Engineer: The target is a putative zinc-binding protein from bacteria, possibly just one domain of it, and the binder is a nanobody of 113 residues.

Target sequence: MNVHSKSLPLIYSCSGCSSAAQMANYIAIQLDRRGDAEMSCIAGVGGNVKSLVRIAISGRPIIAIDGCSLQCVRSCLAKHYVTPTKHILGFVE

Starting nanobody: QVQLQESGGGLVQAGGSLRLSCAASGNTSYLLLLGWYRQAPGKEREFVAAIVEPGMTEYADSVKGRFTISRDNAKNTVYLQMNSLKPEDTAVYYCASLLGDYWGQGTQVTVSS

The predicted pose of the binder on its target:
């Protein structure tokens, strides 16, 4: 029997003041509140904060929400050779 | 699991209007983010509009001011009101649950000059 509890997928959203970024952030918060995902800090991943990078590279499934074509969430994860399990890029043409 | 059914497509003259509907059912977590995408012949599928709640919507630049996405949570139905239609809006329109990667079968919209 596995003694470690099953982990929820991680969710990362882009940030900033744009409507698309705020929408991405809202979705991530709502999924965390509902118990469907665990929201983690993309700024910490981008800033190489050790404990947050460790979570990002843990092998857990990852939902990444980028609101625009700059794909900041995907870029931050890629610095640590992490590919999200699901990447949502759909708020910009 | 999620089921999505589009309706309301058809042939319309340029400058005209259509209203698309998407009946959604299934796991409510996957219904949080619903959207419309479209694909014209020979082109890749592109984003049109997305909605989480009535006041939280996002649009592709090419449709801002002309299209309005809305939802009726009581019916789990999402709408796309398309006004001032142009021939370049001609495409198959898909309803999608992006969080679960569920897609409808699509509905054809054809805008003639």
């Amino acid at each position: 029997m596995n003694v470690h509890s099953k982990s929820l997928p991680l969710i990362y959203s882009c940030s900033g003041c744009s409507s698309a970024a705020q929408m991405a952030n809202y979705i991530a918060i709502q999924l965390d509140r509902r118990g469907d995902a665990e929201m983690s800090c993309i700024a910490g991943v981008g800033g190489n904060v050790k404990s947050l990078v460790r979570i990002a590279i843990s092998g857990r499934p990852i939902i990444a929400i980028d609101g625009c074509s700059l794909q900041c969430v995907r870029s931050c994860l890629a610095k640590h050779y992490v590919t999200p399990t699901k990447h949502i890029l759909g708020f910009v043409e | 699991q999620v089921q999505l059914q589009e309706s309301g497509g058809g042939l319309v003259q340029a400058g005209g209007s259509l209203r698309l509907s998407c009946a959604a059912s299934g796991n409510t977590s996957y219904l949080l983010l619903l959207g419309w995408y479209r694909q014209a012949p020979g082109k890749e599928r592109e984003f049109v509009a997305a909605i989480v709640e009535p006041g939280m919507t996002e649009y592709a630049d090419s449709v801002k001011g002309r299209f309005t996405i809305s939802r009726d949570n009581a019916k789990n139905t999402v709408y796309l009101q398309m006004n001032s239609l142009k021939p370049e809006d001609t495409a198959v329109y898909y309803c999608a649950s992006l969080l679960g990667d569920y897609w409808g079968q699509g509905t054809q919209v054809t805008v003639s000059s």

Where is the site?

Analyst: It spans a helical face of the target, including Met23, Tyr26, Ile27, Leu31 and Arg34, the nearby loop residue Asp36, and the C-terminal stretch around Phe91. Numbering runs sequentially along each chain, with no antibody scheme. All structures and binding effects here come from computation, not experiment.

Engineer: The starting design is our parent sequence. Is the S29D, L33S mutant worse at binding?

Analyst: Yes, it is predicted to be worse. In CDR1, Ser29 hydrogen-bonds to target Asp36, whereas Asp29 makes a backbone bond to target Arg34. Leu33 lies against target Ile27 and Phe91, but Ser33 only grazes Ile27. Lost hydrophobic contact and an acid placed near another acid are both plausible costs.

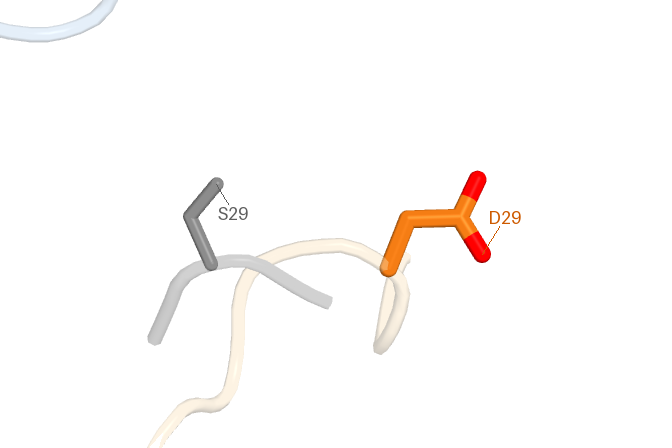
S29D with the old binder laid onto the new pose, old side chain gray and new orange; target residues, blue in these close-ups, are too distant to be drawn. The close-ups each come from a single predicted structure, whose polar contacts are dashed; only those that persist from model to model count as bonds in the text.

Engineer: Would S29T, E53Y and L99A strengthen the binder's grip?

Analyst: No, the predicted grip weakens, and the mutant cannot be placed reliably. In the parent, Ser29 bonds to target Asp36, Glu53 in CDR2 bonds to target Tyr26, and Leu99 in CDR3 covers target Ile27 and Leu31. Alanine would probably leave that hydrophobic patch underfilled, but any of the three could be responsible.

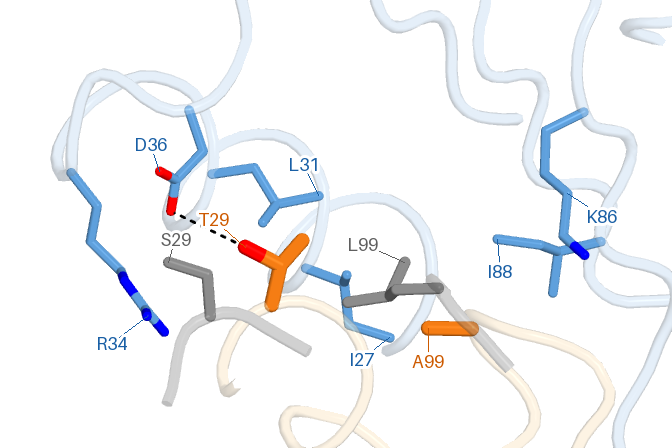
S29T and L99A near target Ile27, Leu31, Arg34 and Asp36.

Engineer: State whether I51Y, Y59L and G100N together are favourable for binding.

Analyst: Unfavourable, by prediction. Ile51 in CDR2 only brushes target Met23, and neither Tyr51 nor either residue at 59 holds a steady contact. Asn100 in CDR3 adds a faint touch on target Lys86 and Ile88. The pose shifts, parting Ser29 from target Asp36 and Leu33 from target Phe91, so the harm may be indirect.

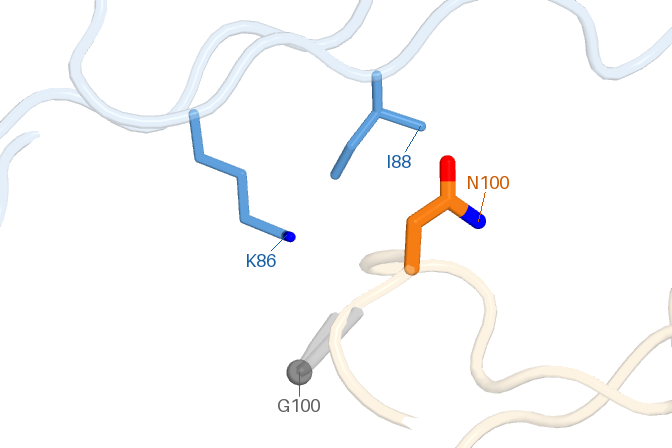
G100N beside target Lys86 and Ile88, with the old binder laid onto the new pose.

Engineer: What do L32F and T57V do to the strength of the complex?

Analyst: They strengthen it in the model, and this mutant becomes the parent sequence. Leu32 in CDR1 contacts target Ile27 and Leu31; the larger Phe32 rests on target Gln30 and Arg34, whose long side chains can suit a flat ring. Binder Tyr30 takes over the hydrogen bond to target Asp36, while Ser29 makes a backbone bond to Arg34. Position 57 in CDR2 skims target Met23 either way, making Phe32 the likelier contributor.

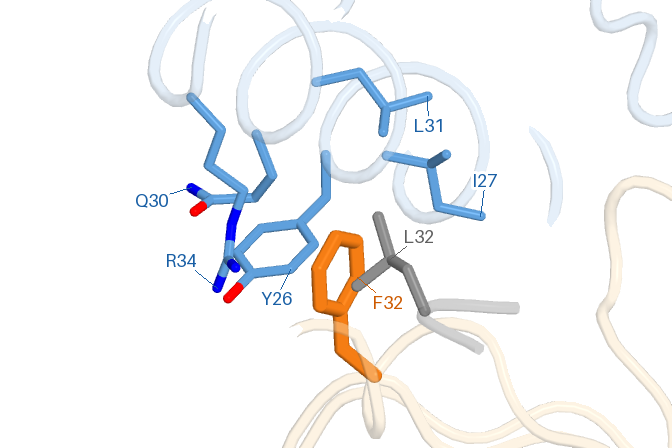
L32F among target Ile27, Gln30, Leu31 and Arg34.

Engineer: Does the S29D, F32Q, V52K mutant bind more tightly than this parent?

Analyst: No; predicted binding is far weaker, with no dependable pose. Ser29 and Phe32 both engage target Arg34 in the parent, and Val52 in CDR2 nestles among target Met23, Tyr26 and Ile27. Burying a lysine there would be costly, though losing the ring at 32 could also matter.

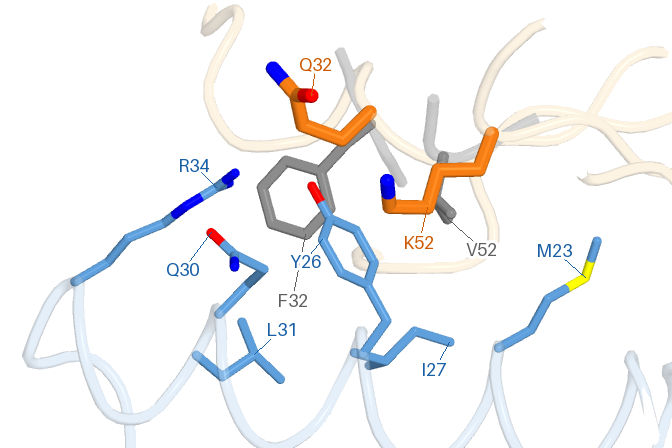
V52K and F32Q facing target Met23, Tyr26, Ile27, Gln30 and Arg34.

Engineer: True or false: S29D, Y30H and L98V strengthen binding.

Analyst: False; computed binding gets much weaker, and the placement is uncertain. The mutations alter Ser29, Tyr30, which leans on target Arg34 and bonds to Asp36, and Leu98 in CDR3, which meets target Phe91. The shorter histidine and valine may not reach those partners, and Asp29 may repel Asp36.

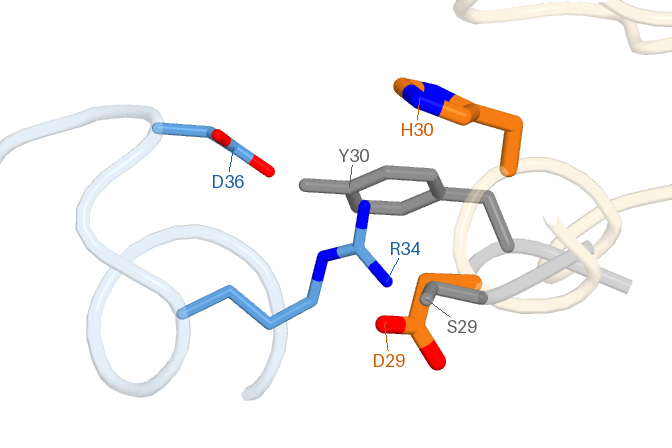
Y30H and S29D near target Arg34 and Asp36.

Engineer: Is the P54L mutant worse at binding than the parent sequence?

Analyst: Yes, the prediction is worse. Pro54 in CDR2 has no lasting target contact, while Leu54 reaches target Tyr26. But the pose moves, and CDR1 loses the bonds from Ser29 to target Arg34 and from Tyr30 to target Asp36. In this parent, those losses seem to outweigh the added hydrophobic contact.

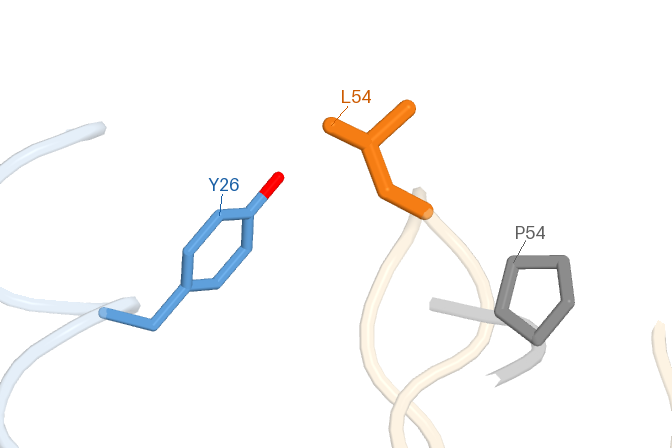
P54L beside target Tyr26, with the old binder laid onto the new pose.

Engineer: Would F32H and E53V strengthen the grip?

Analyst: No, they are expected to weaken it greatly, and no trustworthy pose emerges. Histidine puts a smaller, more polar ring where Phe32 meets target Gln30 and Arg34. Valine replaces Glu53, which lies along target Tyr26, with a short branched side chain. Their effects cannot be separated.

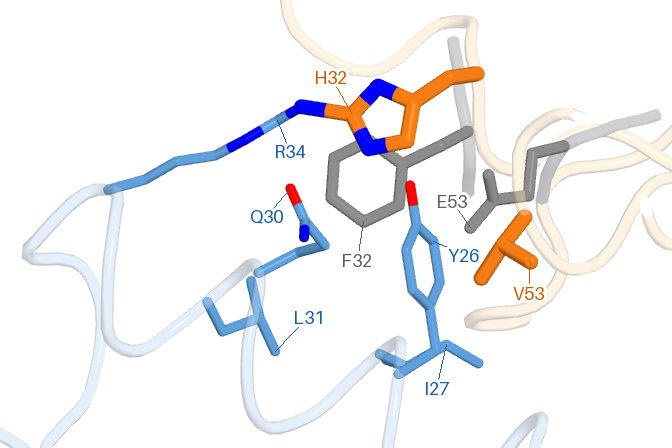
F32H and E53V near target Tyr26, Gln30 and Arg34.

Engineer: State whether Y30D, F32V and V57I are favourable or unfavourable.

Analyst: Strongly unfavourable in the prediction, which finds no convincing arrangement. Both CDR1 rings that rest on target Arg34 disappear, and an acid replaces the tyrosine bonded to target Asp36. Those changes look more damaging than enlarging Val57, which hardly reaches target Met23.

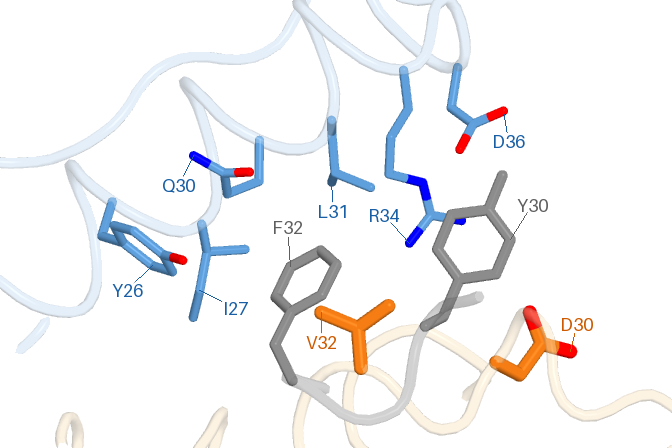
F32V and Y30D near target Gln30, Arg34 and Asp36.

Engineer: What do F32L and L98I do to the complex?

Analyst: They weaken it in the model. Leu32 keeps contact with target Arg34 but exchanges Gln30 for Leu31. Ile98 gives up target Phe91 and only brushes Lys86 and Ile88. Ser29 also replaces Tyr30 as the partner of target Asp36, so both CDR1 and CDR3 sit differently.

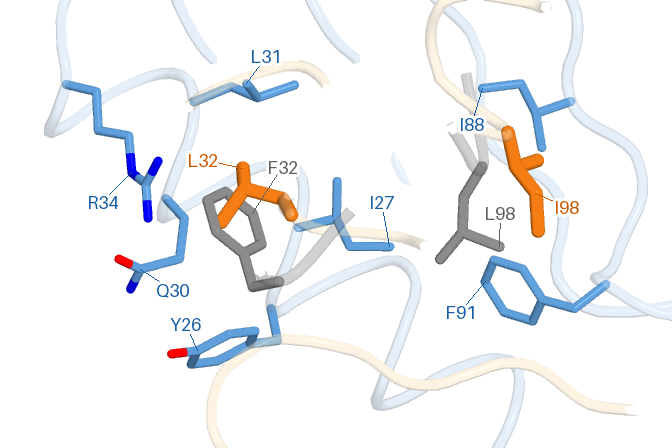
F32L and L98I with target Gln30, Leu31, Arg34, Ile88 and Phe91.

Engineer: With F32L alone, does the mutant bind more tightly than the parent?

Analyst: No; modelled binding is weaker. Leu32 settles on target Ile27, leaving Gln30 and Arg34. Tyr30 loses target Asp36, although Ser29 picks it up and Thr28 makes a backbone bond to Arg34. This isolates position 32: phenylalanine is preferred in this background, perhaps because it supports the Tyr30 contact.

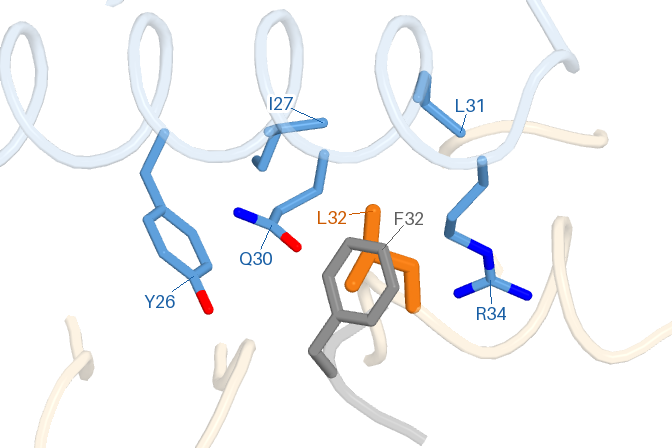
F32L among target Ile27, Gln30, Leu31 and Arg34.

Engineer: True or false: T28S, F32L and E58N strengthen binding.

Analyst: True, predicted binding improves, and this is the new parent sequence. Ser28 in CDR1 makes a backbone bond to target Arg34, and Leu32 keeps only Gln30. In CDR2, Glu58 bonds to target Ser19 and the Ala20 backbone, whereas Asn58 bonds to the backbone of target Phe91. Framework Tyr37 gains a bond to the target's Gly90 backbone.

Since F32L alone scores worse, the gain points to T28S, E58N or both. Thr28 makes the same backbone bond in that single mutant, so I suspect Asn58, whose neutral amide suits backbone pairing.

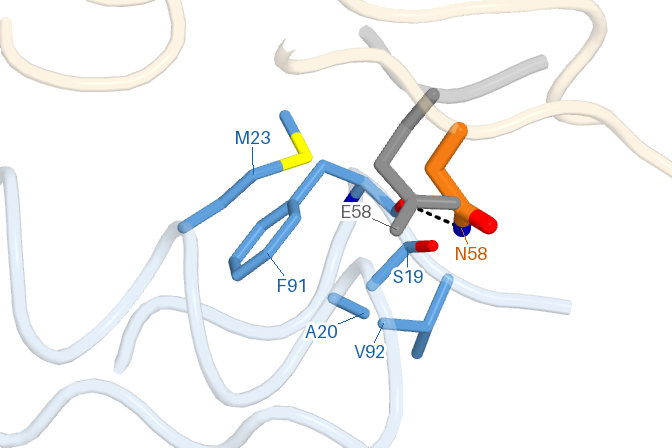
E58N among target Ser19, Ala20, Met23, Phe91 and Val92.

Engineer: Is the M56L, L98K mutant worse than this parent?

Analyst: Yes, it is computed to be worse. Met56 in CDR2 spans target Met23 and Tyr26, while Leu56 meets Gln22 and Met23. Leu98 fits against target Gly90 and Phe91, a stretch that Lys98 only skims, with no salt bridge to target Glu93. Framework Asp61 also loses its backbone bond to Glu93. Both mutations give up an aromatic partner, which may explain the drop.

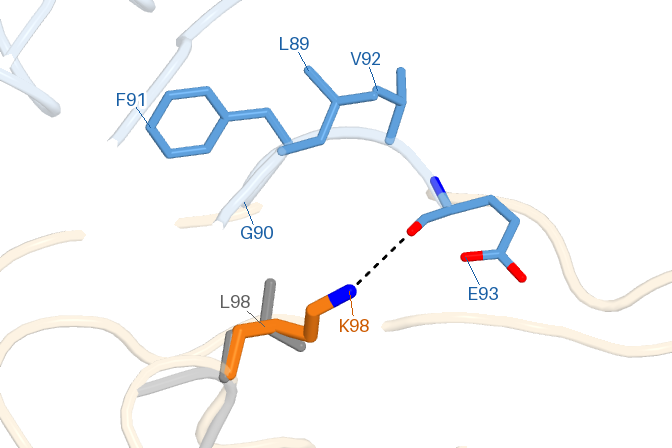
L98K beside target Gly90, Phe91 and Glu93.

Engineer: Would S29N, L98Y and G100F strengthen the grip?

Analyst: No, the predicted grip is far weaker. Asn29 retains the bond to target Asp36 and adds contact with target Leu31. Tyr98 keeps target Phe91 but loses Gly90, and Phe100, like glycine, scarcely meets target Lys86. These contacts do not explain so large a loss, though two new rings might strain CDR3.

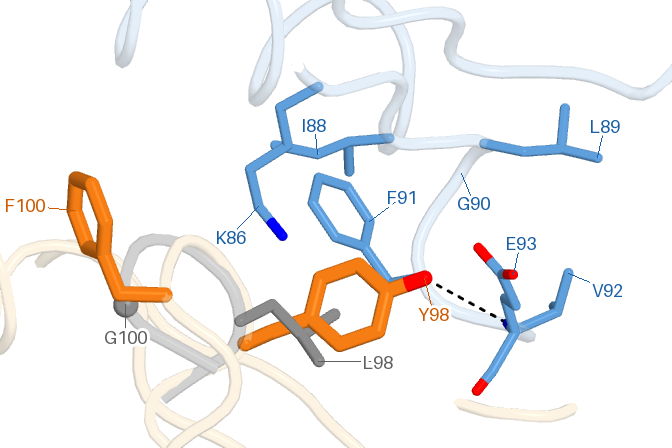
L98Y and G100F near target Lys86, Ile88, Gly90 and Phe91.

Engineer: State whether P54L is favourable or unfavourable on the current parent.

Analyst: Favourable in the model, so it joins the parent sequence. Leu54 again reaches target Tyr26, which proline does not. Now Glu53 also gains a salt bridge with target Arg34, Met56 reaches target Gln22, and Asn58 meets target Met23. The opposite result earlier suggests that background matters: this parent does not rely on the CDR1 bonds that were lost then.

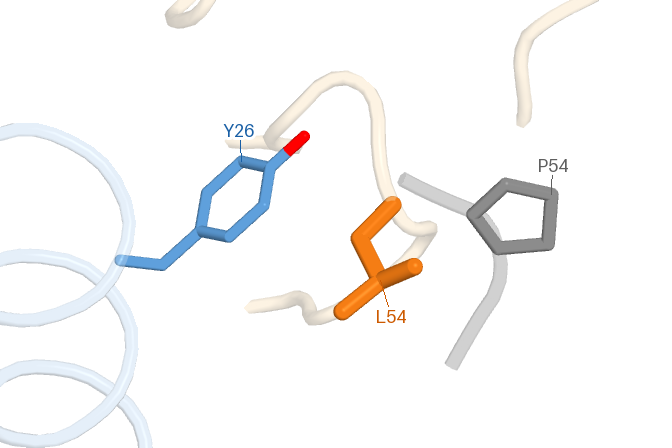
P54L next to target Tyr26, with the old binder laid onto the new pose.

Engineer: What does L98I do to the strength of the complex?

Analyst: Nothing notable is predicted, and Leu98 stays. Ile98 keeps target Phe91 but lets go of Gly90, and binder Ala50 loses its contact with Phe91. A hydrophobic side chain of the same size appears adequate here.

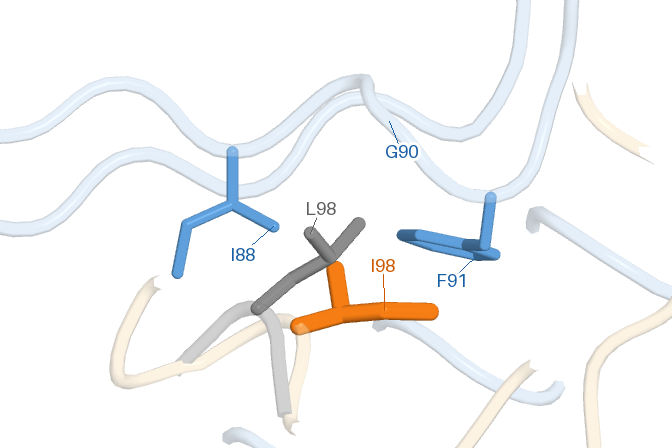
L98I beside target Ile88, Gly90 and Phe91.

Engineer: Does the L33T, E53Q, L99I mutant bind more tightly than the parent?

Analyst: No; binding is expected to be far weaker. Thr33 still meets target Ile27 and Phe91, but is smaller and more polar. Gln53 trades the salt bridge with target Arg34 for a hydrogen bond and leaves Tyr26. Ile99 keeps target Ile27 but loses the backbone bond to Lys86, and Leu98 slips off target Phe91. Several losses probably add up.

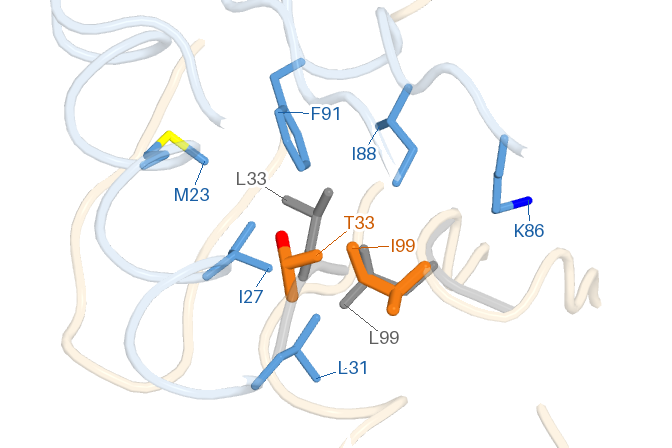
L99I and L33T among target Ile27, Leu31, Lys86 and Phe91.

Engineer: Which design comes out best overall?

Analyst: The one carrying T28S, P54L, T57V and E58N, with position 32 back at leucine. Its predicted binding is far better than the starting design's, and its interface is modelled with confidence.

Final nanobody: QVQLQESGGGLVQAGGSLRLSCAASGNSSYLLLLGWYRQAPGKEREFVAAIVELGMVNYADSVKGRFTISRDNAKNTVYLQMNSLKPEDTAVYYCASLLGDYWGQGTQVTVSS

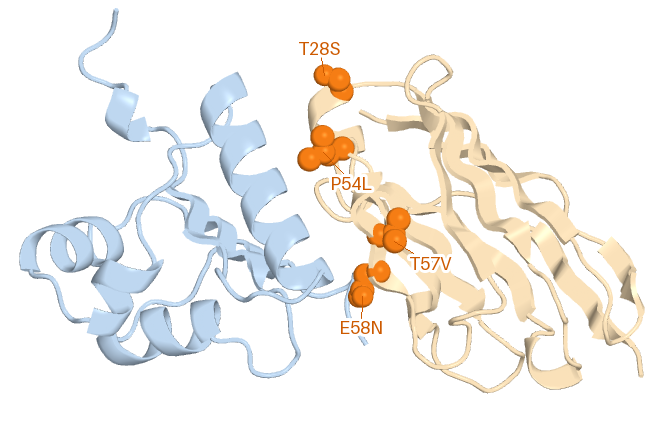
The whole final complex, target pale blue and binder pale orange, with side chains that differ from the start as orange spheres.

Engineer: So what does this target want from a binder?

Analyst: The predictions favor hydrophobic cover of its helical face and Phe91. Binder Val52, Leu54 and Met56 gather around target Tyr26, Leu33 and Leu99 meet Ile27, and Leu33, Phe47, Ala50 and Leu98 surround Phe91. Position 98 accepts isoleucine too. Position 32 suits leucine or phenylalanine, and its preference, like that at 54, needs judging in context.

Around this core they favor matched polar partners: binder Ser29 for target Asp36, acidic Glu53 for Arg34, and Tyr37 and neutral Asn58 for the backbone of Gly90 and Phe91.

They discourage an acid at binder position 29, lysine at 52 or 98, small or polar replacements at 32, 33 and 99, and extra aromatic bulk in CDR3. Those warnings come from combined mutations, so each is an inference.